# Editing a minibinder against a desulfoferrodoxin domain

The target, a desulfoferrodoxin ferrous iron-binding domain-containing protein from Candidatus Caldatribacterium: MIGLALSVFAGNLALAHPPSQIAASFDPETSLLMIRILHSVPDPRGDHYIDEVRVFLNGKEVIRQYFFSQLSAQEQQAQYLIVDAKKGDVLEVFAHCSKFGDRKVQLTVE

The starting 93-residue minibinder: GVTLEKEKTWEDGDLEIRAERLEKDGEKSANLFVIDKKKGELIGSMQYMKIDGEPKVNAVFFVSPETKKKGIEVYKEVLTPEMRKKVLEFLAQ

The two are predicted to dock like this:
């Protein structure tokens, strides 16, 4: 039920074009950034998928990955080692849709 | 947009291994994805790309999703020597 509130407030002219949510977590002990990007598509191997992910560490781009498909019809996943990230640093994750639209999230390394 | 140059998929037991070579706006990259077919989960990945002329490699592999072990060293625990050779040959083309 809670997810319905987000779709009600989306004011885009077209149906949910950007990724609907980015869930990102970072483990400073392993330097592992785990990313799940919710983005429902009819065919994950078609022409509609999350085609680019970028990661910024304190404003500096450290990851750029292109994709030619999506992991599943519901989401894209990405995983990165960000070895220079330490407590207090800011990680920003950017995800772009092959059709149009994007989303960003930030997290502070704990 | 992103252009697919080459791709290959292998299956090895419960694993699907997908490799692709891509280009976007003159920037070349390569991806490897290792997927647990039963769970539909990504359990390993490797990427090559150039950012501003600087080559980068990032690799994450897991023995178990729960442990979240990182790095290229876990790669040998996930993929057999034969599969690693096939992947390396594809990426070297």
């Amino acid at each position: 039920m809670i997810g319905l509130a987000l779709s009600v407030f989306a004011g885009n002219l077209a149906l949910a074009h950007p990724p609907s949510q980015i869930a990102a977590s970072f483990d400073p002990e392993t330097s592992l950034l785990m990313i799940r990007i919710l983005h429902s598509v009819p065919d994950p191997r078609g022409d509609h998928y999350i085609d680019e992910v970028r990661v910024f560490l304190n404003g500096k781009e450290v990851i750029r990955q292109y994709f030619f498909s999506q992991l599943s019809a519901q989401e894209q996943q990405a995983q990165y080692l960000i070895v220079d990230a330490k407590k207090g640093d800011v990680l920003e994750v950017f995800a772009h849709c092959s059709k149009f639209g994007d989303r960003k999230v930030q997290l502070t390394v704990e | 947009g992103v252009t697919l140059e080459k791709e290959k998929t292998w299956e090895d037991g419960d694993l699907e291994i997908r490799a692709e070579r891509l280009e976007k706006d003159g920037e070349k990259s390569a991806n490897l994805f290792v997927i647990d077919k039963k769970k539909g989960e990504l359990i390993g990945s490797m990427q090559y790309m150039k950012i501003d002329g600087e080559p980068k490699v990032n690799a994450v592999f897991f023995v178990s999703p729960e442990t979240k072990k990182k790095g290229i060293e876990v790669y040998k625990e996930v993929l057999t020597p034969e599969m690693r050779k096939k992947v390396l040959e594809f990426l070297a083309q």

The site spans target strand residues L32, E61 to F67 and Q77 to L81, plus loop residues R45, F68, L71 and S72. All structures and binding effects here are computed and would need experimental confirmation. Each candidate edits the binder and is compared with the template, the best design so far.

## Candidate 1

True or false: with E7D + K56G, predicted binding falls below the template's.

True, far below, and no reliable pose emerges. Strand 1's E7 forms a salt bridge with target R45, while K56 has no lasting contact. Aspartate may be too short, or glycine may loosen strand 5.

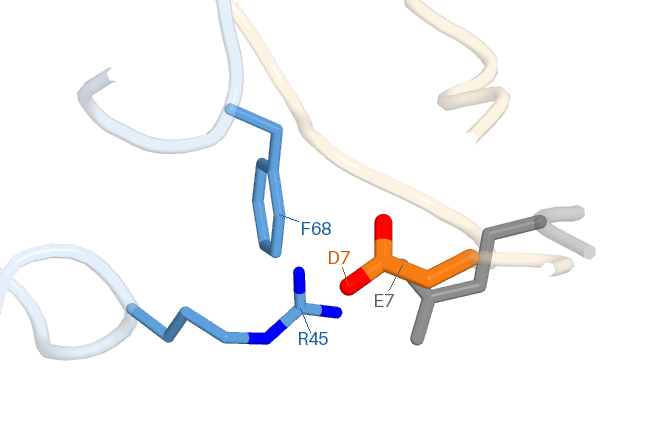
E7D overlaid on the template's pose near R45 and F68, with the old side chain gray, the new orange and target residues blue. Throughout, dashed lines are the polar contacts of just the one model drawn; only those that persist from model to model count as bonds in the text.

## Candidate 2

Is R18I + S29G predicted to be beneficial, detrimental or neutral?

Strongly detrimental, leaving the pose uncertain. Isoleucine removes a like charge near target R45, but cannot make strand 2's hydrogen bond to target S69. S29 only grazes target Y66, so glycine there might instead destabilize strand 3.

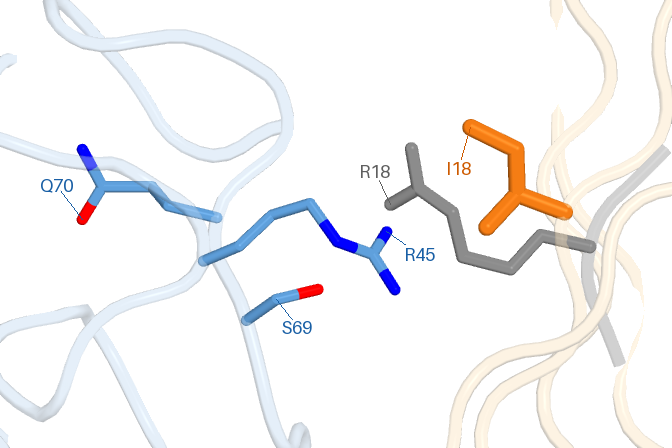
R18I overlaid on the template's pose near target R45, S69 and Q70.

## Candidate 3

Does E27M + Q47L give better predicted affinity than the template?

Yes, better, and this becomes the template. Strand 3's position 27 loses its salt bridge to target R64 and hydrogen bond to Y66. On strand 4, L47 gives up glutamine's bond to the target R64 backbone but still rests against Q65 and Y80, while binder M49 gains target I63. Nonpolar packing may outweigh the polar losses.

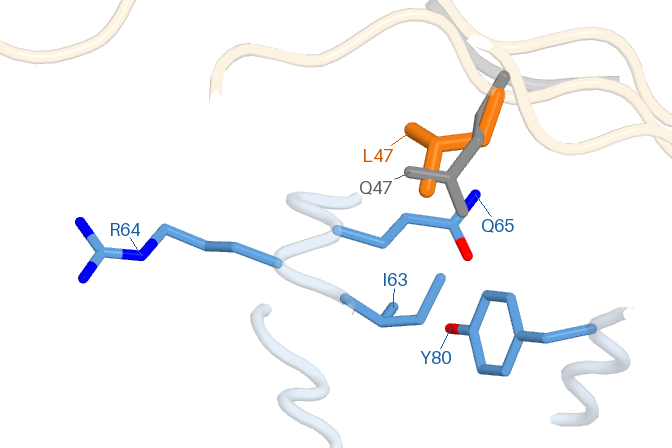
Q47L beside target R64, Q65 and Y80.

## Candidate 4

Is V2S + L47I likely to make the binder stickier?

No, likely far less sticky, with no dependable pose. In the template, loop residue V2 touches target Y66, and L47 meets Q65 and Y80. Serine offers less nonpolar surface, and isoleucine branches nearer the backbone; either could be responsible.

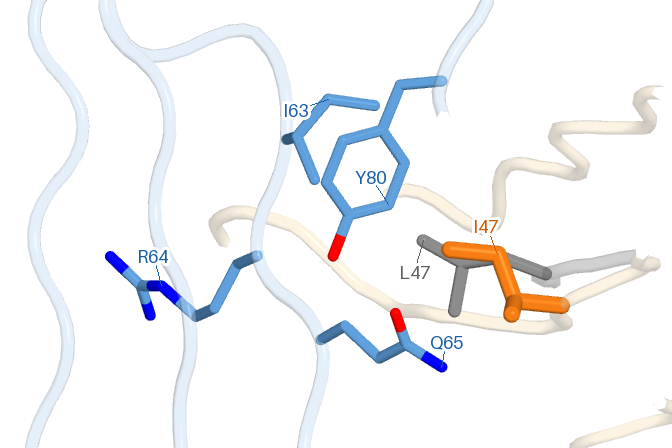
L47I beside target Q65 and Y80.

## Candidate 5

What is the predicted verdict on E7W + L22I?

Strongly detrimental. W7 trades the salt bridge with target R45 for contact with F68. On strand 2, I22 keeps target Y66 and F68 but loses F67. Binder E20 gains hydrogen bonds, yet V2 and L4 leave the target's rings and M49 leaves R64, suggesting disrupted packing.

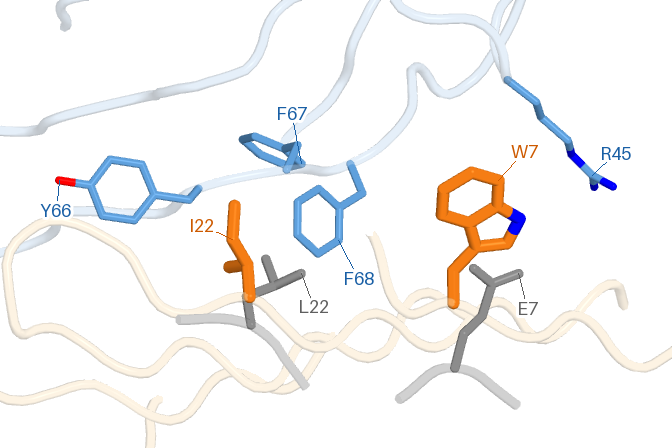
L22I and E7W among target R45, Y66, F67 and F68.

## Candidate 6

True or false: with M27E + G40N, the binder is predicted to bind less well than the template.

False; it is predicted to bind better, and both edits carry forward. E27 recovers its salt bridge with target R64. Strand 4's N40 brushes target S72 and Q77 as well as L71, and binder E41 pairs with target R36. Either edit could explain the gain.

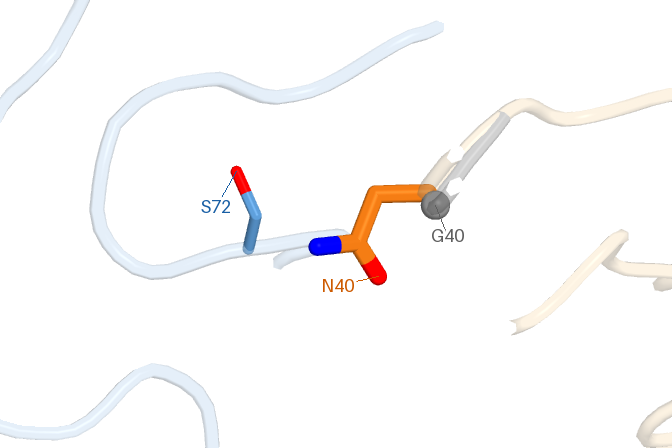
G40N near target S72.

## Candidate 7

Which label fits the prediction for N31L: beneficial, detrimental or neutral?

Strongly detrimental, and the pose becomes unreliable. From strand 3, N31 hydrogen-bonds to target Q65 and the Y66 backbone. Leucine is similar in size but cannot make these bonds, so this lone edit suggests the amide matters.

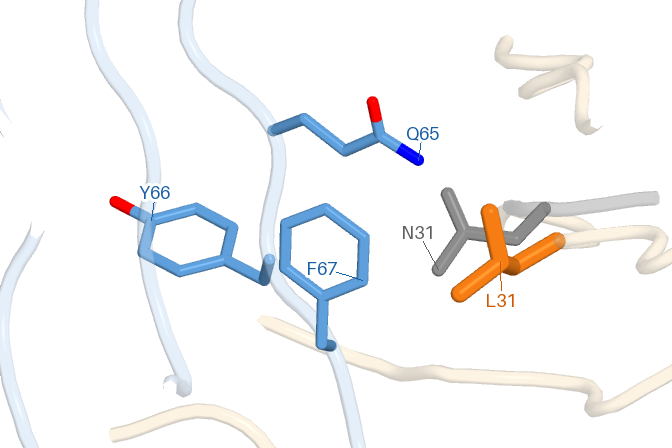
N31L beside target Q65, Y66 and F67.

## Candidate 8

Does E27D + M49I improve predicted affinity?

No, it is far poorer. The shorter D27 loses the salt bridge with target R64. On strand 4, I49 keeps target R64 but exchanges I63 for Y66, and binder I51 loses target E61 and V62. Since M27 was tolerated without the bridge, altered packing at 49 is a plausible cause.

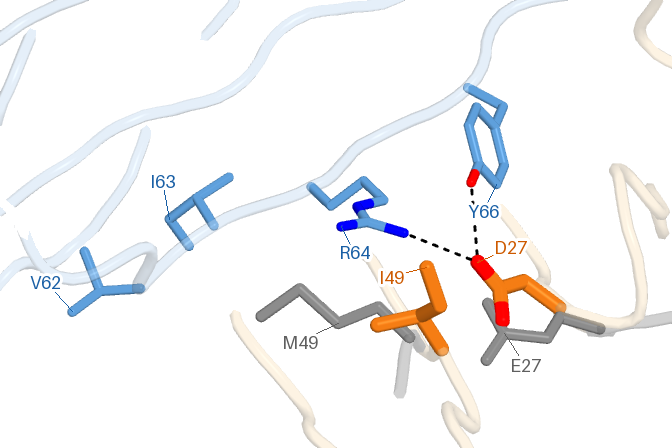
M49I and E27D near target I63, R64 and Y66.

## Candidate 9

Is the binder likely to be stickier with E20D + L42D?

No, likely much less sticky, with no trustworthy pose. Strand 2's E20 only skims target F67 and F68. Strand 4's L42 lies against target Q77, A78 and Q79, with backbone hydrogen bonds to both glutamines. Burying a charge there is probably costly.

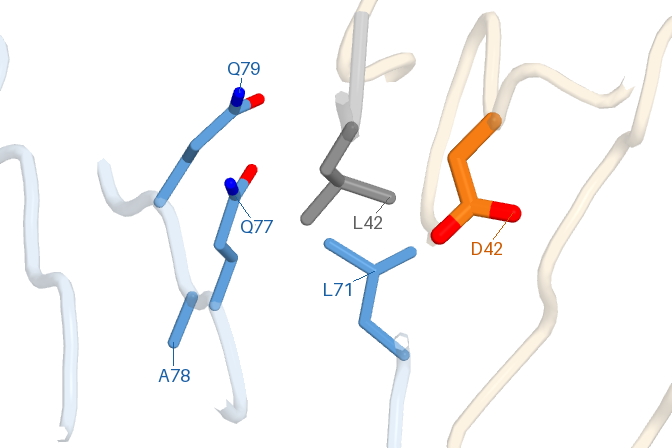
L42D overlaid on the template's pose near target Q77, A78 and Q79.

## Candidate 10

What verdict is predicted for E41L + V60L?

Detrimental. Leucine at 41 cannot keep the salt bridge with target R36. On strand 5, L60 retains target L32 and Q79 but loses Y80 and L81, so the larger side chain seems to fit less well than valine.

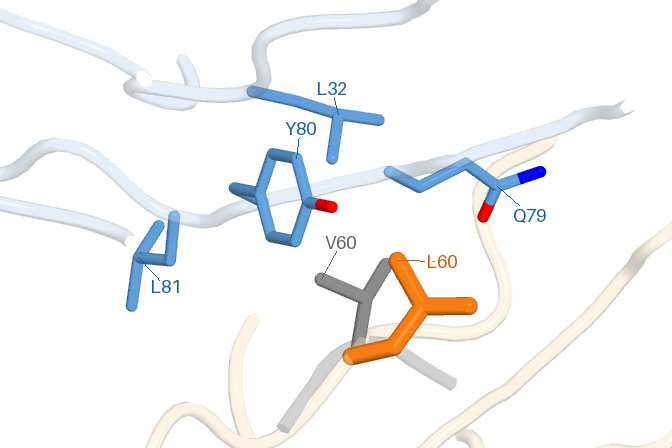
V60L beside target L32, Q79, Y80 and L81.

## Candidate 11

True or false: V2I + E16D weakens predicted binding.

True. I2 adds target D51 and F68 to its Y66 contact, and binder E27 regains a hydrogen bond to target Y66. However, shortening strand 2's E16 breaks its salt bridge with target R45, which may outweigh those gains.

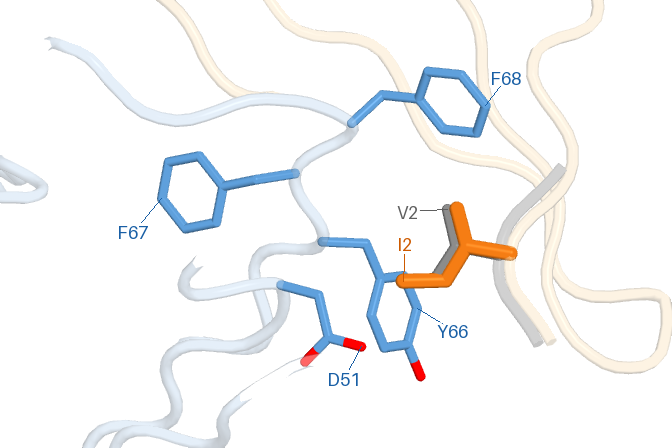
V2I near target D51, Y66 and F68.

## Candidate 12

Would L4I + L42W be beneficial, detrimental or neutral, as modelled?

Strongly detrimental; no convincing pose is found. Strand 1's L4 leans on target F68, a fit isoleucine could disturb. Tryptophan at 42 may be too bulky to let the backbone pair with target Q77 and Q79.

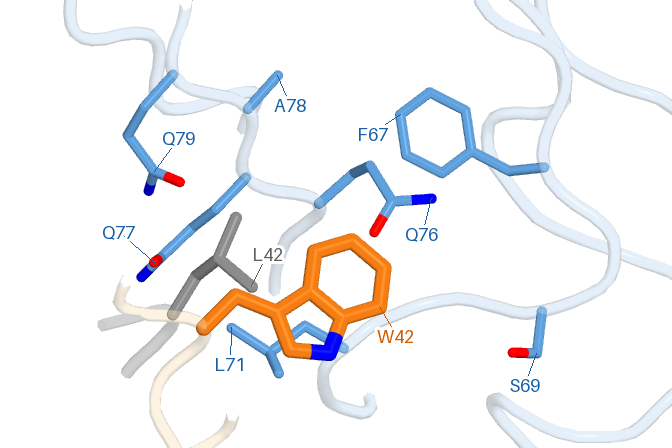
L42W among target L71, Q77, A78 and Q79.

## Candidate 13

Does E16F + N58A raise predicted affinity above the template's?

No, it drops far below. F16 forfeits the salt bridge with target R45. On strand 5, A58 loses asparagine's hydrogen bond to the target L81 backbone and its Y80 contact, scarcely reaching I63. Binder E41 also loses target R36. These polar losses probably add up.

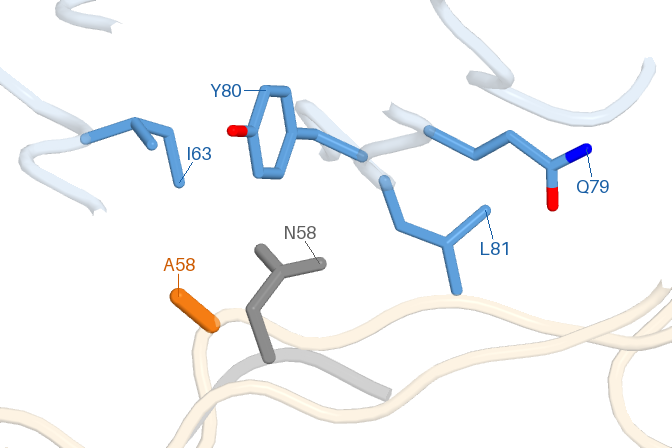
N58A near target I63, Y80 and L81.

## Candidate 14

Is I35M + N40K likely to increase stickiness?

No, a large decrease is likely. Strand 3's M35 still meets target L71, but K40 loses asparagine's light contacts. Binder K70 gains target T30, while binder R18, E41 and F62 lose target S69, R36 and L32, respectively. The binder may sit differently.

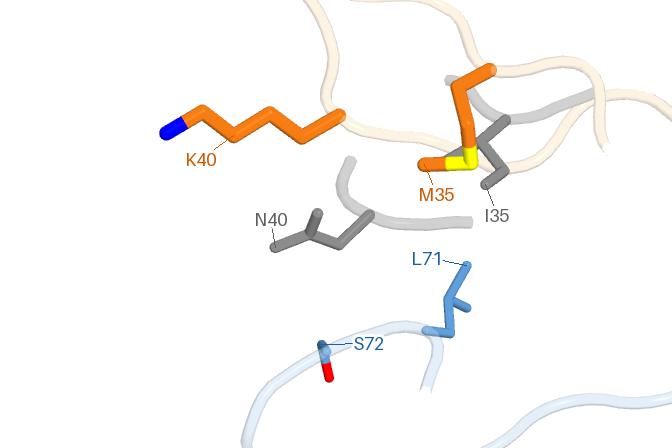
N40K and I35M near target L71 and S72.

## Candidate 15

What is the computed verdict on I51F?

Strongly detrimental. On strand 4, phenylalanine keeps isoleucine's contacts with target E61, V62 and I63 and adds R64, while binder E41 loses target R36. The local contacts do not explain the drop, though the ring may be too large.

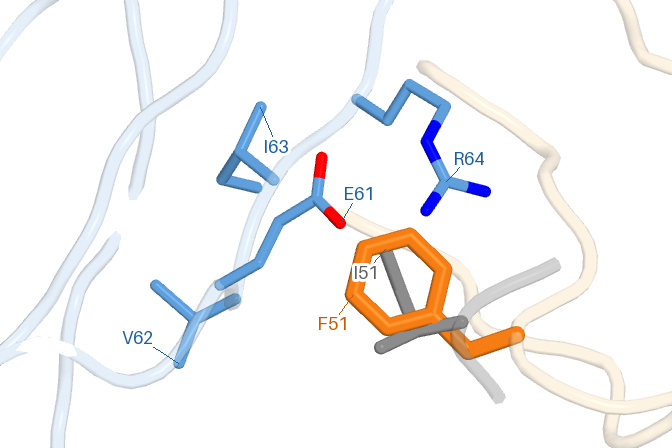
I51F beside target E61, V62, I63 and R64.

## Candidate 16

True or false: with G71A, predicted binding is poorer than the template's.

False; it improves, giving a new template. Neither residue steadily touches the target, and binder R18 and F62 lose target S69 and Q79, so contacts do not explain the gain. Position 71 lies in a helix, which alanine may stabilize.

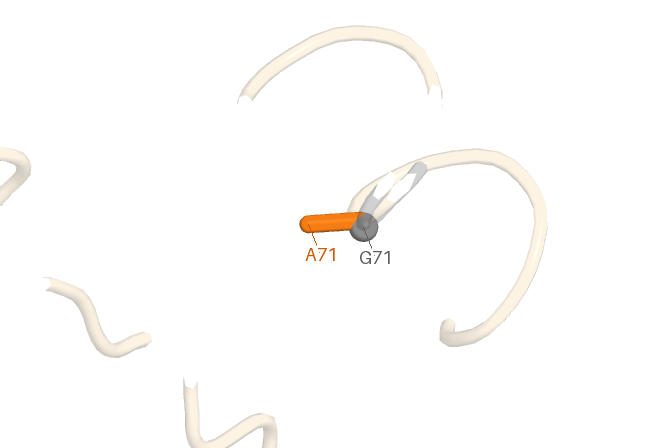
G71A, with no target residue close enough to draw.

## Candidate 17

Is the predicted effect of L47A beneficial, detrimental or neutral?

Neutral, so L47 stays. Alanine hardly reaches target Q65, but binder M49 picks up Q65 and Y80, perhaps compensating. Binder E20 gains a bond to the target F68 backbone, while I51 loses target E61 to I63. Leucine's bulk appears dispensable.

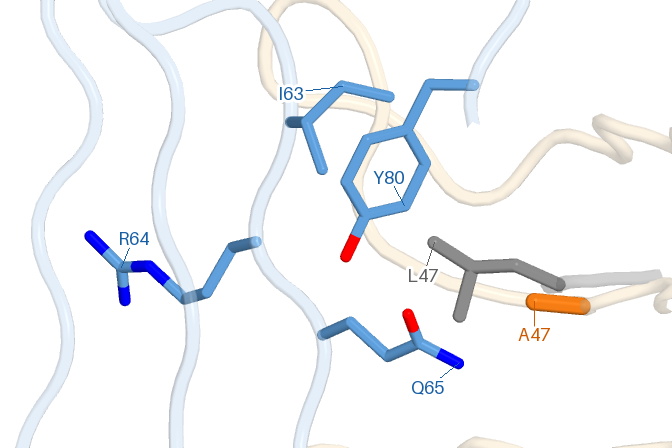
L47A near target Q65 and Y80.

## What the target wants

The best design, candidate 16, differs from the start by G40N + Q47L + G71A and has far better predicted binding, with a confidently modelled interface: GVTLEKEKTWEDGDLEIRAERLEKDGEKSANLFVIDKKKNELIGSMLYMKIDGEPKVNAVFFVSPETKKKAIEVYKEVLTPEMRKKVLEFLAQ

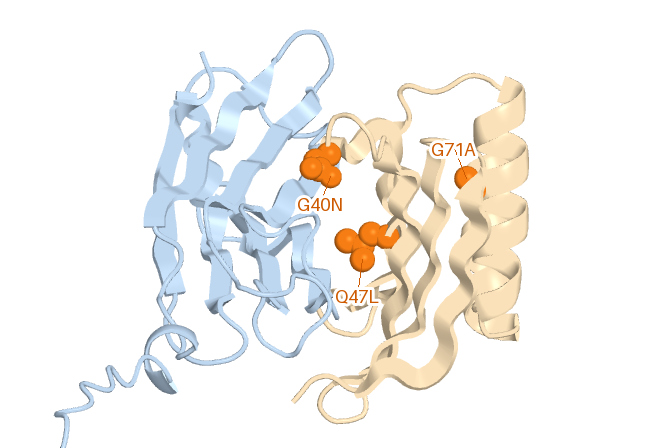
The final complex, with the target pale blue, the binder pale orange and changed side chains as orange spheres.

The predictions favor nonpolar side chains of the right shape. Binder V2, L4, L22 and F33 cover the target's aromatic Y66 to F68 stretch. Binder M49 and I51 cover target E61 to R64, I35 meets L71, L42 follows Q77 to Q79, and V60 sits among L32 and Q79 to L81.

They also favor amides at binder 31 and 58, bonding to the target backbone, and glutamates long enough to reach target arginines, with E16 at R45 and, less essentially, E27 at R64. Position 47 accepts leucine or alanine, and helical position 71 prefers alanine to glycine.

The clearest changes to avoid are leucine at 31 and phenylalanine at 51. Charge or bulk at 42, enlarging V60, shortening glutamates and putting glycine in strands also look unfavorable, though each was tried only alongside another edit.